# Fitting a nanobody to a halobacterial output domain

The target, from a Haloprofundus halobacterial output domain-containing protein: MDDSAAALSESAVHAARWDESTPPSTAAAVAVAEAKGVDPTEMKQLYRFVDPDALDALFVDRSAASVAFGLSGYEVLVTSAGDVFVFDEHTERVR

The starting nanobody: DVQLVESGGGLVQPGGSLRLSCAASGFTSDIVATGWFRQAPGKEREFIGAIAIKTGLIFYAVSVKGRFTISRDNSKNTLYLQMNSLRPEDTAVYYCAAGEKRRGPGDFKQYWGQGTLVTVSS

In silico complex, binder last:
Amino acid sequence: MDDSAAALSESAVHAARWDESTPPSTAAAVAVAEAKGVDPTEMKQLYRFVDPDALDALFVDRSAASVAFGLSGYEVLVTSAGDVFVFDEHTERVR
Amino acid sequence: DVQLVESGGGLVQPGGSLRLSCAASGFTSDIVATGWFRQAPGKEREFIGAIAIKTGLIFYAVSVKGRFTISRDNSKNTLYLQMNSLRPEDTAVYYCAAGEKRRGPGDFKQYWGQGTLVTVSS
Repeated sequence: MDDSAAALSESAVHAARWDESTPPSTAAAVAVAEAKGVDPTEMKQLYRFVDPDALDALFVDRSAASVAFGLSGYEVLVTSAGDVFVFDEHTERVR
Repeated sequence: DVQLVESGGGLVQPGGSLRLSCAASGFTSDIVATGWFRQAPGKEREFIGAIAIKTGLIFYAVSVKGRFTISRDNSKNTLYLQMNSLRPEDTAVYYCAAGEKRRGPGDFKQYWGQGTLVTVSS
């Protein structure tokens, strides 16, 4: 598990953290925006697409240890430990 | 009240496929996500995947991505789990779940079905 997170961190094109002041949904959208190099208008679309209530609900009572989803051509991994990893979805080997 | 009823479990051979259904009722606008979990004998309950009701964004556990597919029929309020390339390690009780947003940051309530057993064995 720790070894898996370290390996994923090495292959990520971008990494970030979430916490009480930066919820998982916000951290994910910002991380993808940074990896993609997008302007504020596209950032707003990314944030709207990531439903913050839905994503944040997955971490209640440690119901999920980690989740993955696609966003704007990237694969995003969010962990209950506060990690956000962004991977290039173009690379099928990451799966 | 929120009610979740799973169906479709059974015995299947390794490499086979199985589709689970979850009939949901009583969803209000505060239900924000619905998804699947499983619990194998002697293990903790494991997240499989979920769908955000407002946006349709689907989240998967890394362990099942590529083999399992979640979909939802909004007109029937039915959640599906398509499981392909099944392995003996997929043997578990599979639960449908829903998350309800309460008041306050991070304040959610989860609802659970009673589960459906999937056994993968040759």

The site combines a largely helical stretch of the target, Arg48 to Val60, with neighbouring strands. It offers carboxylates (Asp51, Asp53, Asp56), small side chains (Ala54, Ala57) and larger hydrophobic ones (Leu55, Leu58, Val67, Phe69).

All structures and binding outcomes here are computed predictions, not measurements. Each trial mutates the parent, the best design so far. Below, residues are the nanobody's unless assigned to the target, and numbering is sequential along each chain, following no antibody scheme.

## Trial 1: Ala52Arg, Thr55Ile

Arginine in place of Ala52, with isoleucine in place of Thr55, probably impairs predicted binding. Both add bulk to CDR2, but neither parent nor mutant can be placed reliably on the target, so contacts offer no explanation. The parent stays.

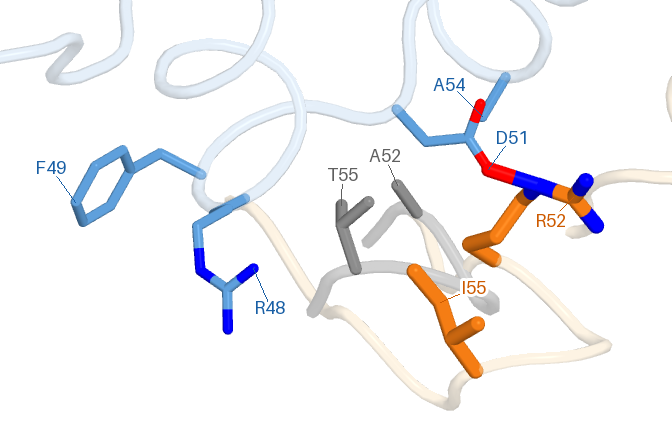
Ala52Arg and Thr55Ile, old side chains gray and new ones orange, with target Arg48, Phe49, Asp51 and Ala54 in blue. In every panel, a dashed line is a polar contact in that particular model; the text follows the consensus of the predictions, so the two can differ.

## Trial 2: Gly99Ala

It would seem that alanine in place of Gly99 leaves predicted affinity far higher. The nanobody now adopts a definite pose, although the new methyl only grazes target Ala57. So small a contact suggests an indirect effect, perhaps a less flexible CDR3 backbone. This mutant becomes the parent.

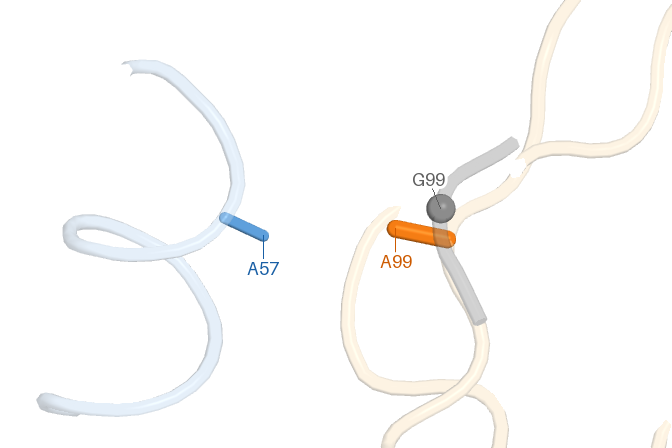
Gly99Ala with target Ala57.

## Trial 3: Val32Thr, Leu57Val, Phe59Trp

Threonine in place of Val32, valine in place of Leu57 and tryptophan in place of Phe59 flag a possible loss of predicted affinity. Position 32 loosens against target Asp53, and the shorter Val57 loses target Val50 and Phe69. Tryptophan keeps phenylalanine's partners, target Leu55, Leu58, Val67 and Phe69, and adds target Ala54. Lost packing may outweigh that addition, and nothing is kept.

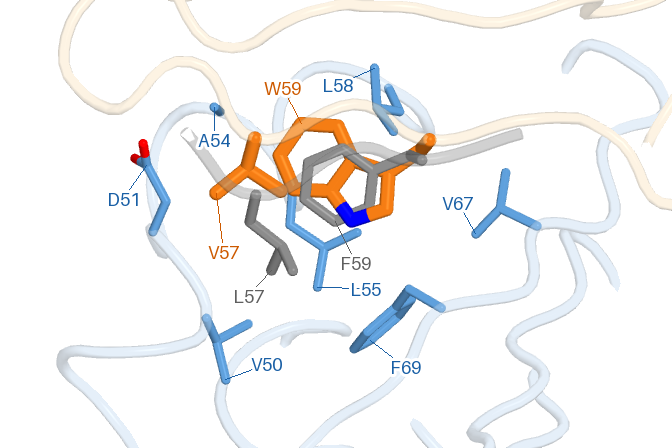
Phe59Trp and Leu57Val with target Val50, Leu55, Leu58, Val67 and Phe69.

## Trial 4: Thr55Ser, Phe59Val, Gly106Asp

Combining serine in place of Thr55, valine in place of Phe59 and aspartate in place of Gly106 probably impairs modelled binding severely. No reliable pose remains. Valine may be too short for the hydrophobic patch, but Thr55 also packs against target Asp51 in the parent, and Gly106 brushes target Val60, so the cause is unresolved. The parent stays.

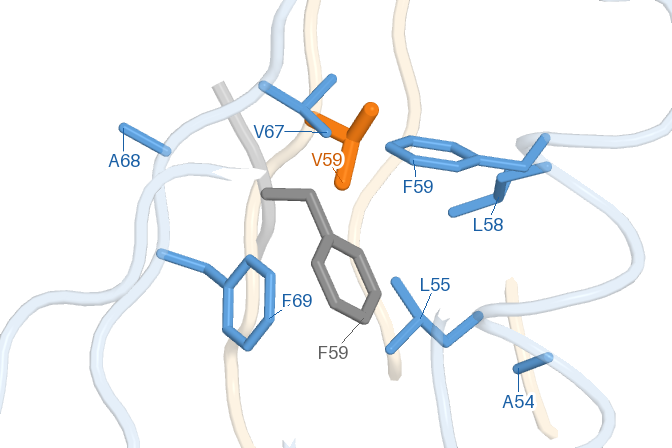
Phe59Val with target Leu55, Leu58, Val67 and Phe69.

## Trial 5: Lys54Arg, Leu57Gln, Gly104Arg

Arginine in place of both Lys54 and Gly104, with glutamine in place of Leu57, would seem to leave computed affinity about where it was. Arg54 forms a salt bridge with target Asp51. Gln57 trades hydrophobic packing for a hydrogen bond to the backbone of target Gly70, and Arg104 finds no lasting partner. Gains and losses may cancel, and the parent is retained.

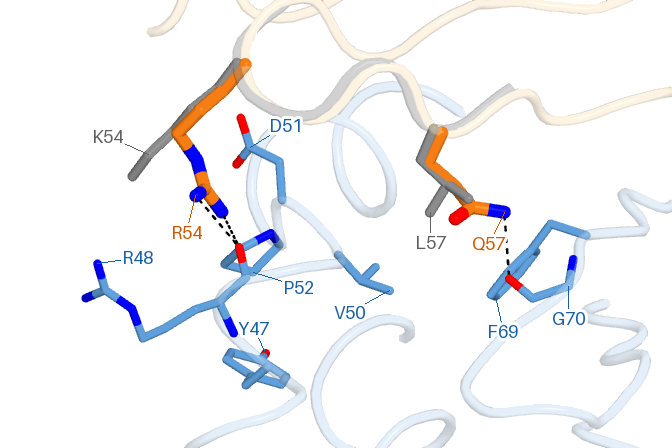
Leu57Gln and Lys54Arg with target Val50, Asp51, Phe69 and Gly70.

## Trial 6: Ala52Ser, Ile58Leu

Serine in place of Ala52 and leucine in place of Ile58 flag a possible gain in predicted affinity. Serine keeps alanine's packing against target Asp51 and adds a hydrogen bond, as suits a small hydroxyl group beside a carboxylate. Position 58 only skims target Ala68 and Phe69 before and after, making serine the likelier contributor, though this is unproven. Both mutations carry forward.

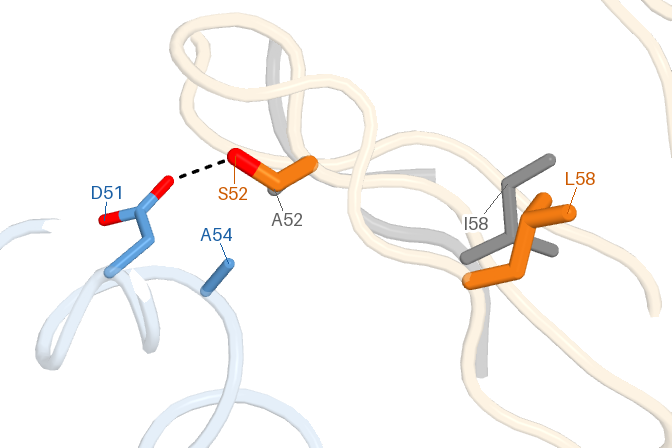
Ala52Ser and Ile58Leu with target Asp51 and Ala54.

## Trial 7: Leu58Val, Phe108Tyr

Valine in place of Leu58, with tyrosine in place of Phe108, probably impairs predicted binding. Phe108 lies across target Asp53, Asp56, Ala57 and Val60, whereas tyrosine holds only the last. Its hydroxyl may displace the ring. Position 58 remains marginal to the interface, but could matter within the nanobody. Neither mutation is kept.

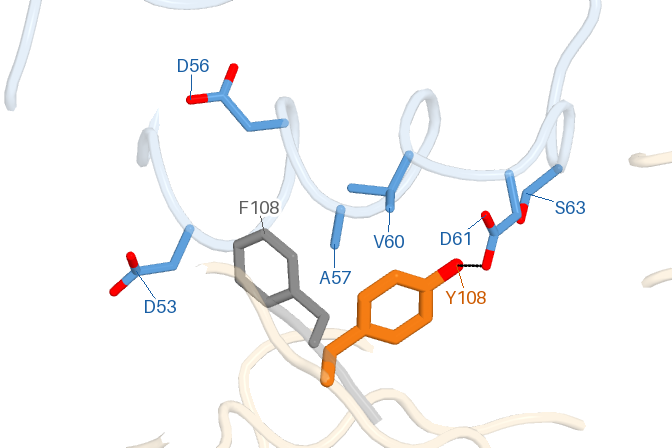
Phe108Tyr with target Asp53, Asp56, Ala57 and Val60.

## Trial 8: Ala99Ile, Gly104Arg

It would seem that isoleucine in place of Ala99 and arginine in place of Gly104 leave modelled affinity higher. Isoleucine packs against target Ala57, which alanine scarcely reaches, plausibly filling space over that small side chain. Arg104 makes no persistent contact, though its charge could complement the acidic target. Both enter the parent.

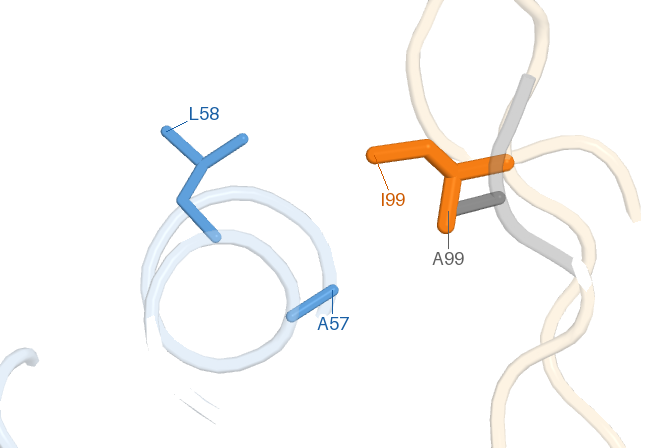
Ala99Ile with target Ala57 and Leu58.

## Trial 9: Asp30Gly, Arg102Leu, Gln110Phe

Glycine in place of Asp30, leucine in place of Arg102 and phenylalanine in place of Gln110 signal a possible gain in computed affinity. Phe110 newly brushes target Ala57, and Phe59 extends its packing to target Ala54. Positions 30 and 102 have no settled partner before or after. These modest changes explain the gain only partly. All three carry forward.

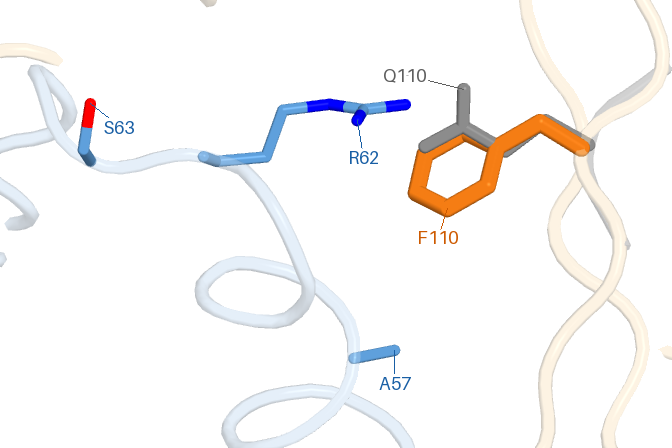
Gln110Phe with target Ala57, Arg62 and Ser63.

## Trial 10: Ser52Thr, Phe110Gly

Threonine in place of Ser52, with glycine in place of Phe110, probably impairs predicted binding greatly. Threonine packs against target Asp51 and Ala54 but loses the hydrogen bond, perhaps because its methyl turns the hydroxyl away. Glycine gives up the light touch on target Ala57 and may loosen CDR3. Either could be responsible, and the parent stays.

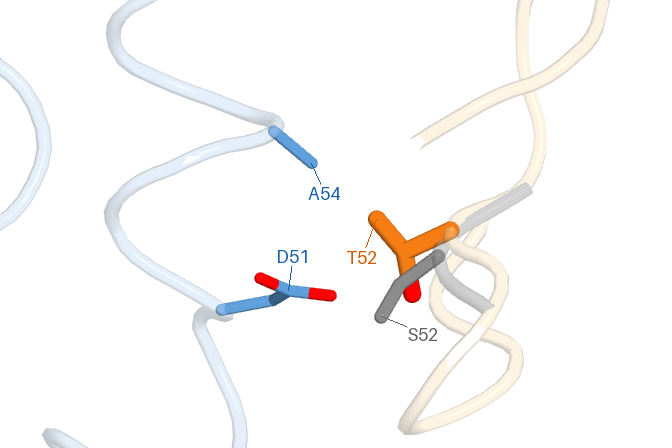
Ser52Thr with target Asp51 and Ala54.

## Trial 11: Ser52Ala, Phe110Gln

It would seem that alanine in place of Ser52 and glutamine in place of Phe110 leave predicted affinity lower. Alanine still packs against target Asp51 but has no hydroxyl to offer it, and Gln110 grazes target Ser63 instead of target Ala57. Thr55 also loses its hydrogen bond to the backbone of target Phe49. Weaker polar anchoring may contribute. Both reversions are dropped.

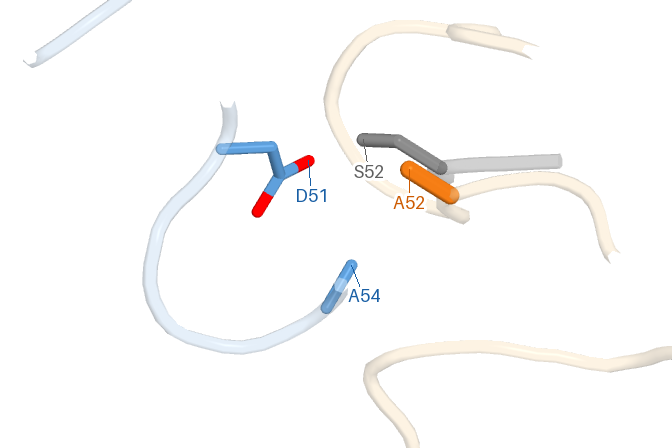
Ser52Ala with target Asp51 and Ala54.

## Trial 12: Lys54Arg

For arginine in place of Lys54, the prediction flags little or no change in affinity. Where lysine hardly meets target Asp51, arginine forms a salt bridge with it and a hydrogen bond to the backbone of target Arg48. The cost of shedding water and ordering a long side chain may offset these bonds. Lysine stays.

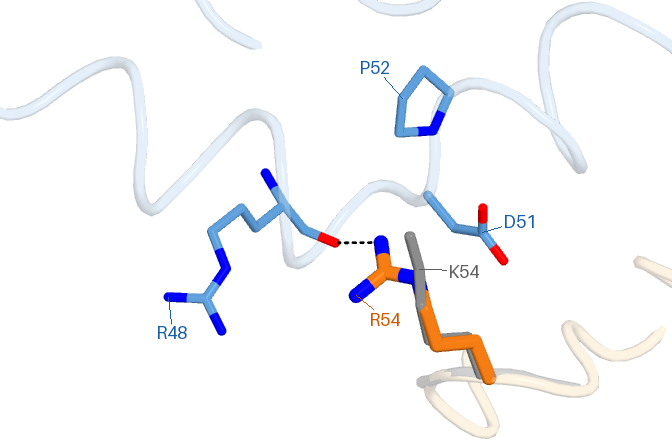
Lys54Arg with target Arg48, Asp51 and Pro52.

## Trial 13: Val32Tyr, Ser52Val, Phe59Leu

Combining tyrosine in place of Val32, valine in place of Ser52 and leucine in place of Phe59 probably impairs computed binding severely. The complex no longer has a dependable pose. Crowding at target Asp53, loss of the hydroxyl at target Asp51 and poorer filling of the hydrophobic patch are all possible causes. Nothing carries forward.

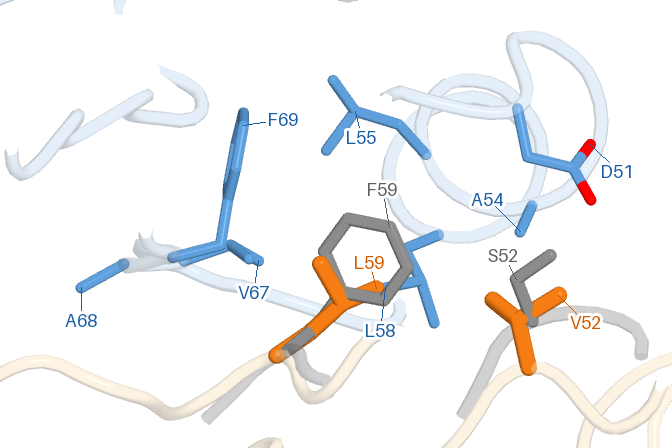
Phe59Leu and Ser52Val with target Asp51, Ala54, Leu55, Leu58, Val67 and Phe69.

## Trial 14: Ala33Pro, Leu58Phe

Proline in place of Ala33 and phenylalanine in place of Leu58 would seem to leave modelled affinity lower. Position 33 loses its packing against target Ala54, and neighbouring Val32 loses target Asp53, suggesting that proline reshapes CDR1. The ring at 58 still only skims the target strand. The parent is retained.

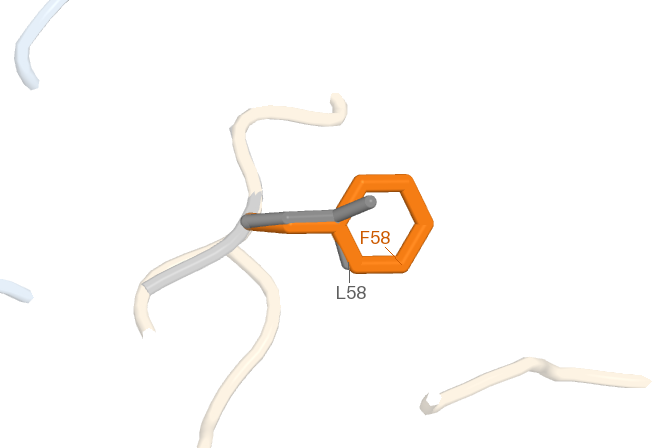
Leu58Phe, with no target residue near enough to draw.

## Trial 15: Lys54Asn, Leu58Trp

Asparagine in place of Lys54 and tryptophan in place of Leu58 flag a possible loss of predicted affinity. Both positions keep their faint contacts, which therefore do not explain the result. Removing a positive charge near target Asp51 is one conceivable cost. Neither mutation is kept.

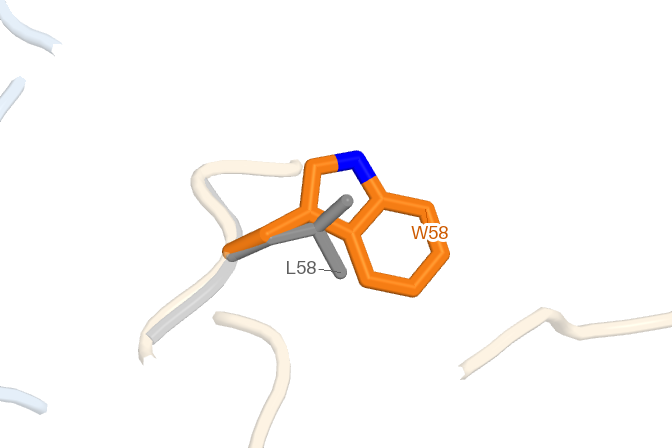
Leu58Trp, with no target residue within drawing range.

## Trial 16: Phe59Leu, Phe110Glu

Leucine in place of Phe59, with glutamate in place of Phe110, probably impairs predicted binding greatly. Leucine still meets target Leu55, Leu58, Val67 and Phe69, but loses target Ala54 and presents less surface than a ring. Glu110 loses contact with target Ala57 and brings negative charge toward an acidic site. Both may contribute, and the parent stays.

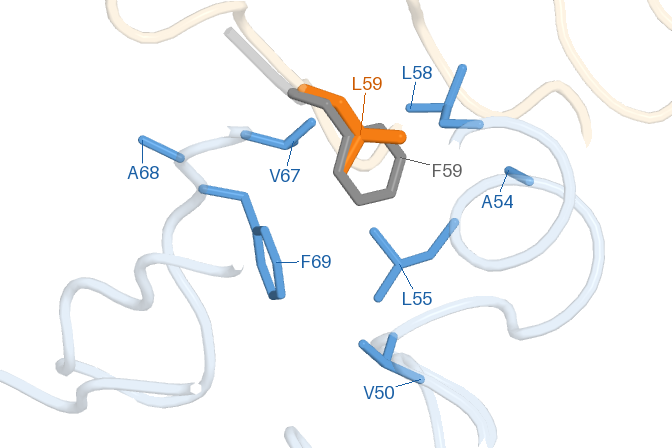
Phe59Leu with target Ala54, Leu55, Leu58, Val67 and Phe69.

## The resulting nanobody

The best design comes from trial 9 and is predicted to bind far better than the start. It carries Gly30, Ser52, Leu58, Ile99, Leu102, Arg104 and Phe110.

Its sequence: DVQLVESGGGLVQPGGSLRLSCAASGFTSGIVATGWFRQAPGKEREFIGAISIKTGLLFYAVSVKGRFTISRDNSKNTLYLQMNSLRPEDTAVYYCAAIEKLRRPGDFKFYWGQGTLVTVSS

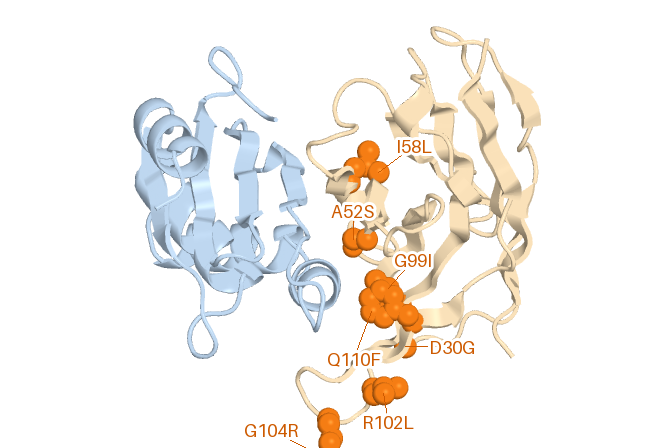
The whole final complex, target pale blue and nanobody pale orange, with side chains that differ from the start as orange spheres.

## What this target wants from a binder

The predictions favor a hydrophobic centre. Phe59 spans target Ala54, Leu55, Leu58, Val67 and Phe69, flanked by the nanobody's Phe47 and Leu57. Along the target helix, Val32 meets target Asp53, Ala33 meets target Ala54, Ile99 covers target Ala57, and Phe108 stretches from target Asp53 to target Val60. A nonpolar side chain at 99 has the clearest support, since alanine there is the only mutation to bring a predicted gain by itself. Phenylalanine also appears preferred at 110, despite its light contact.

Around this centre, the models favor a small hydrogen-bond donor, Ser52, against target Asp51. Thr55 bonds to the backbone of target Phe49, and the backbone of Tyr60 pairs with that of target Ala68. Lys65 and Lys101 form salt bridges with target Glu75 and Asp53, respectively, whereas an extra bridge from position 54 brings no evident benefit.

The predictions disfavor glycine at 99 and designs that replace Ser52, Phe59, Phe108 or Phe110, even where the change looks conservative. They also disfavor designs with proline at 33, or with valine or an aromatic ring at 58. Apart from position 99, these cautions rest on combined mutations, so each residue's share remains an inference.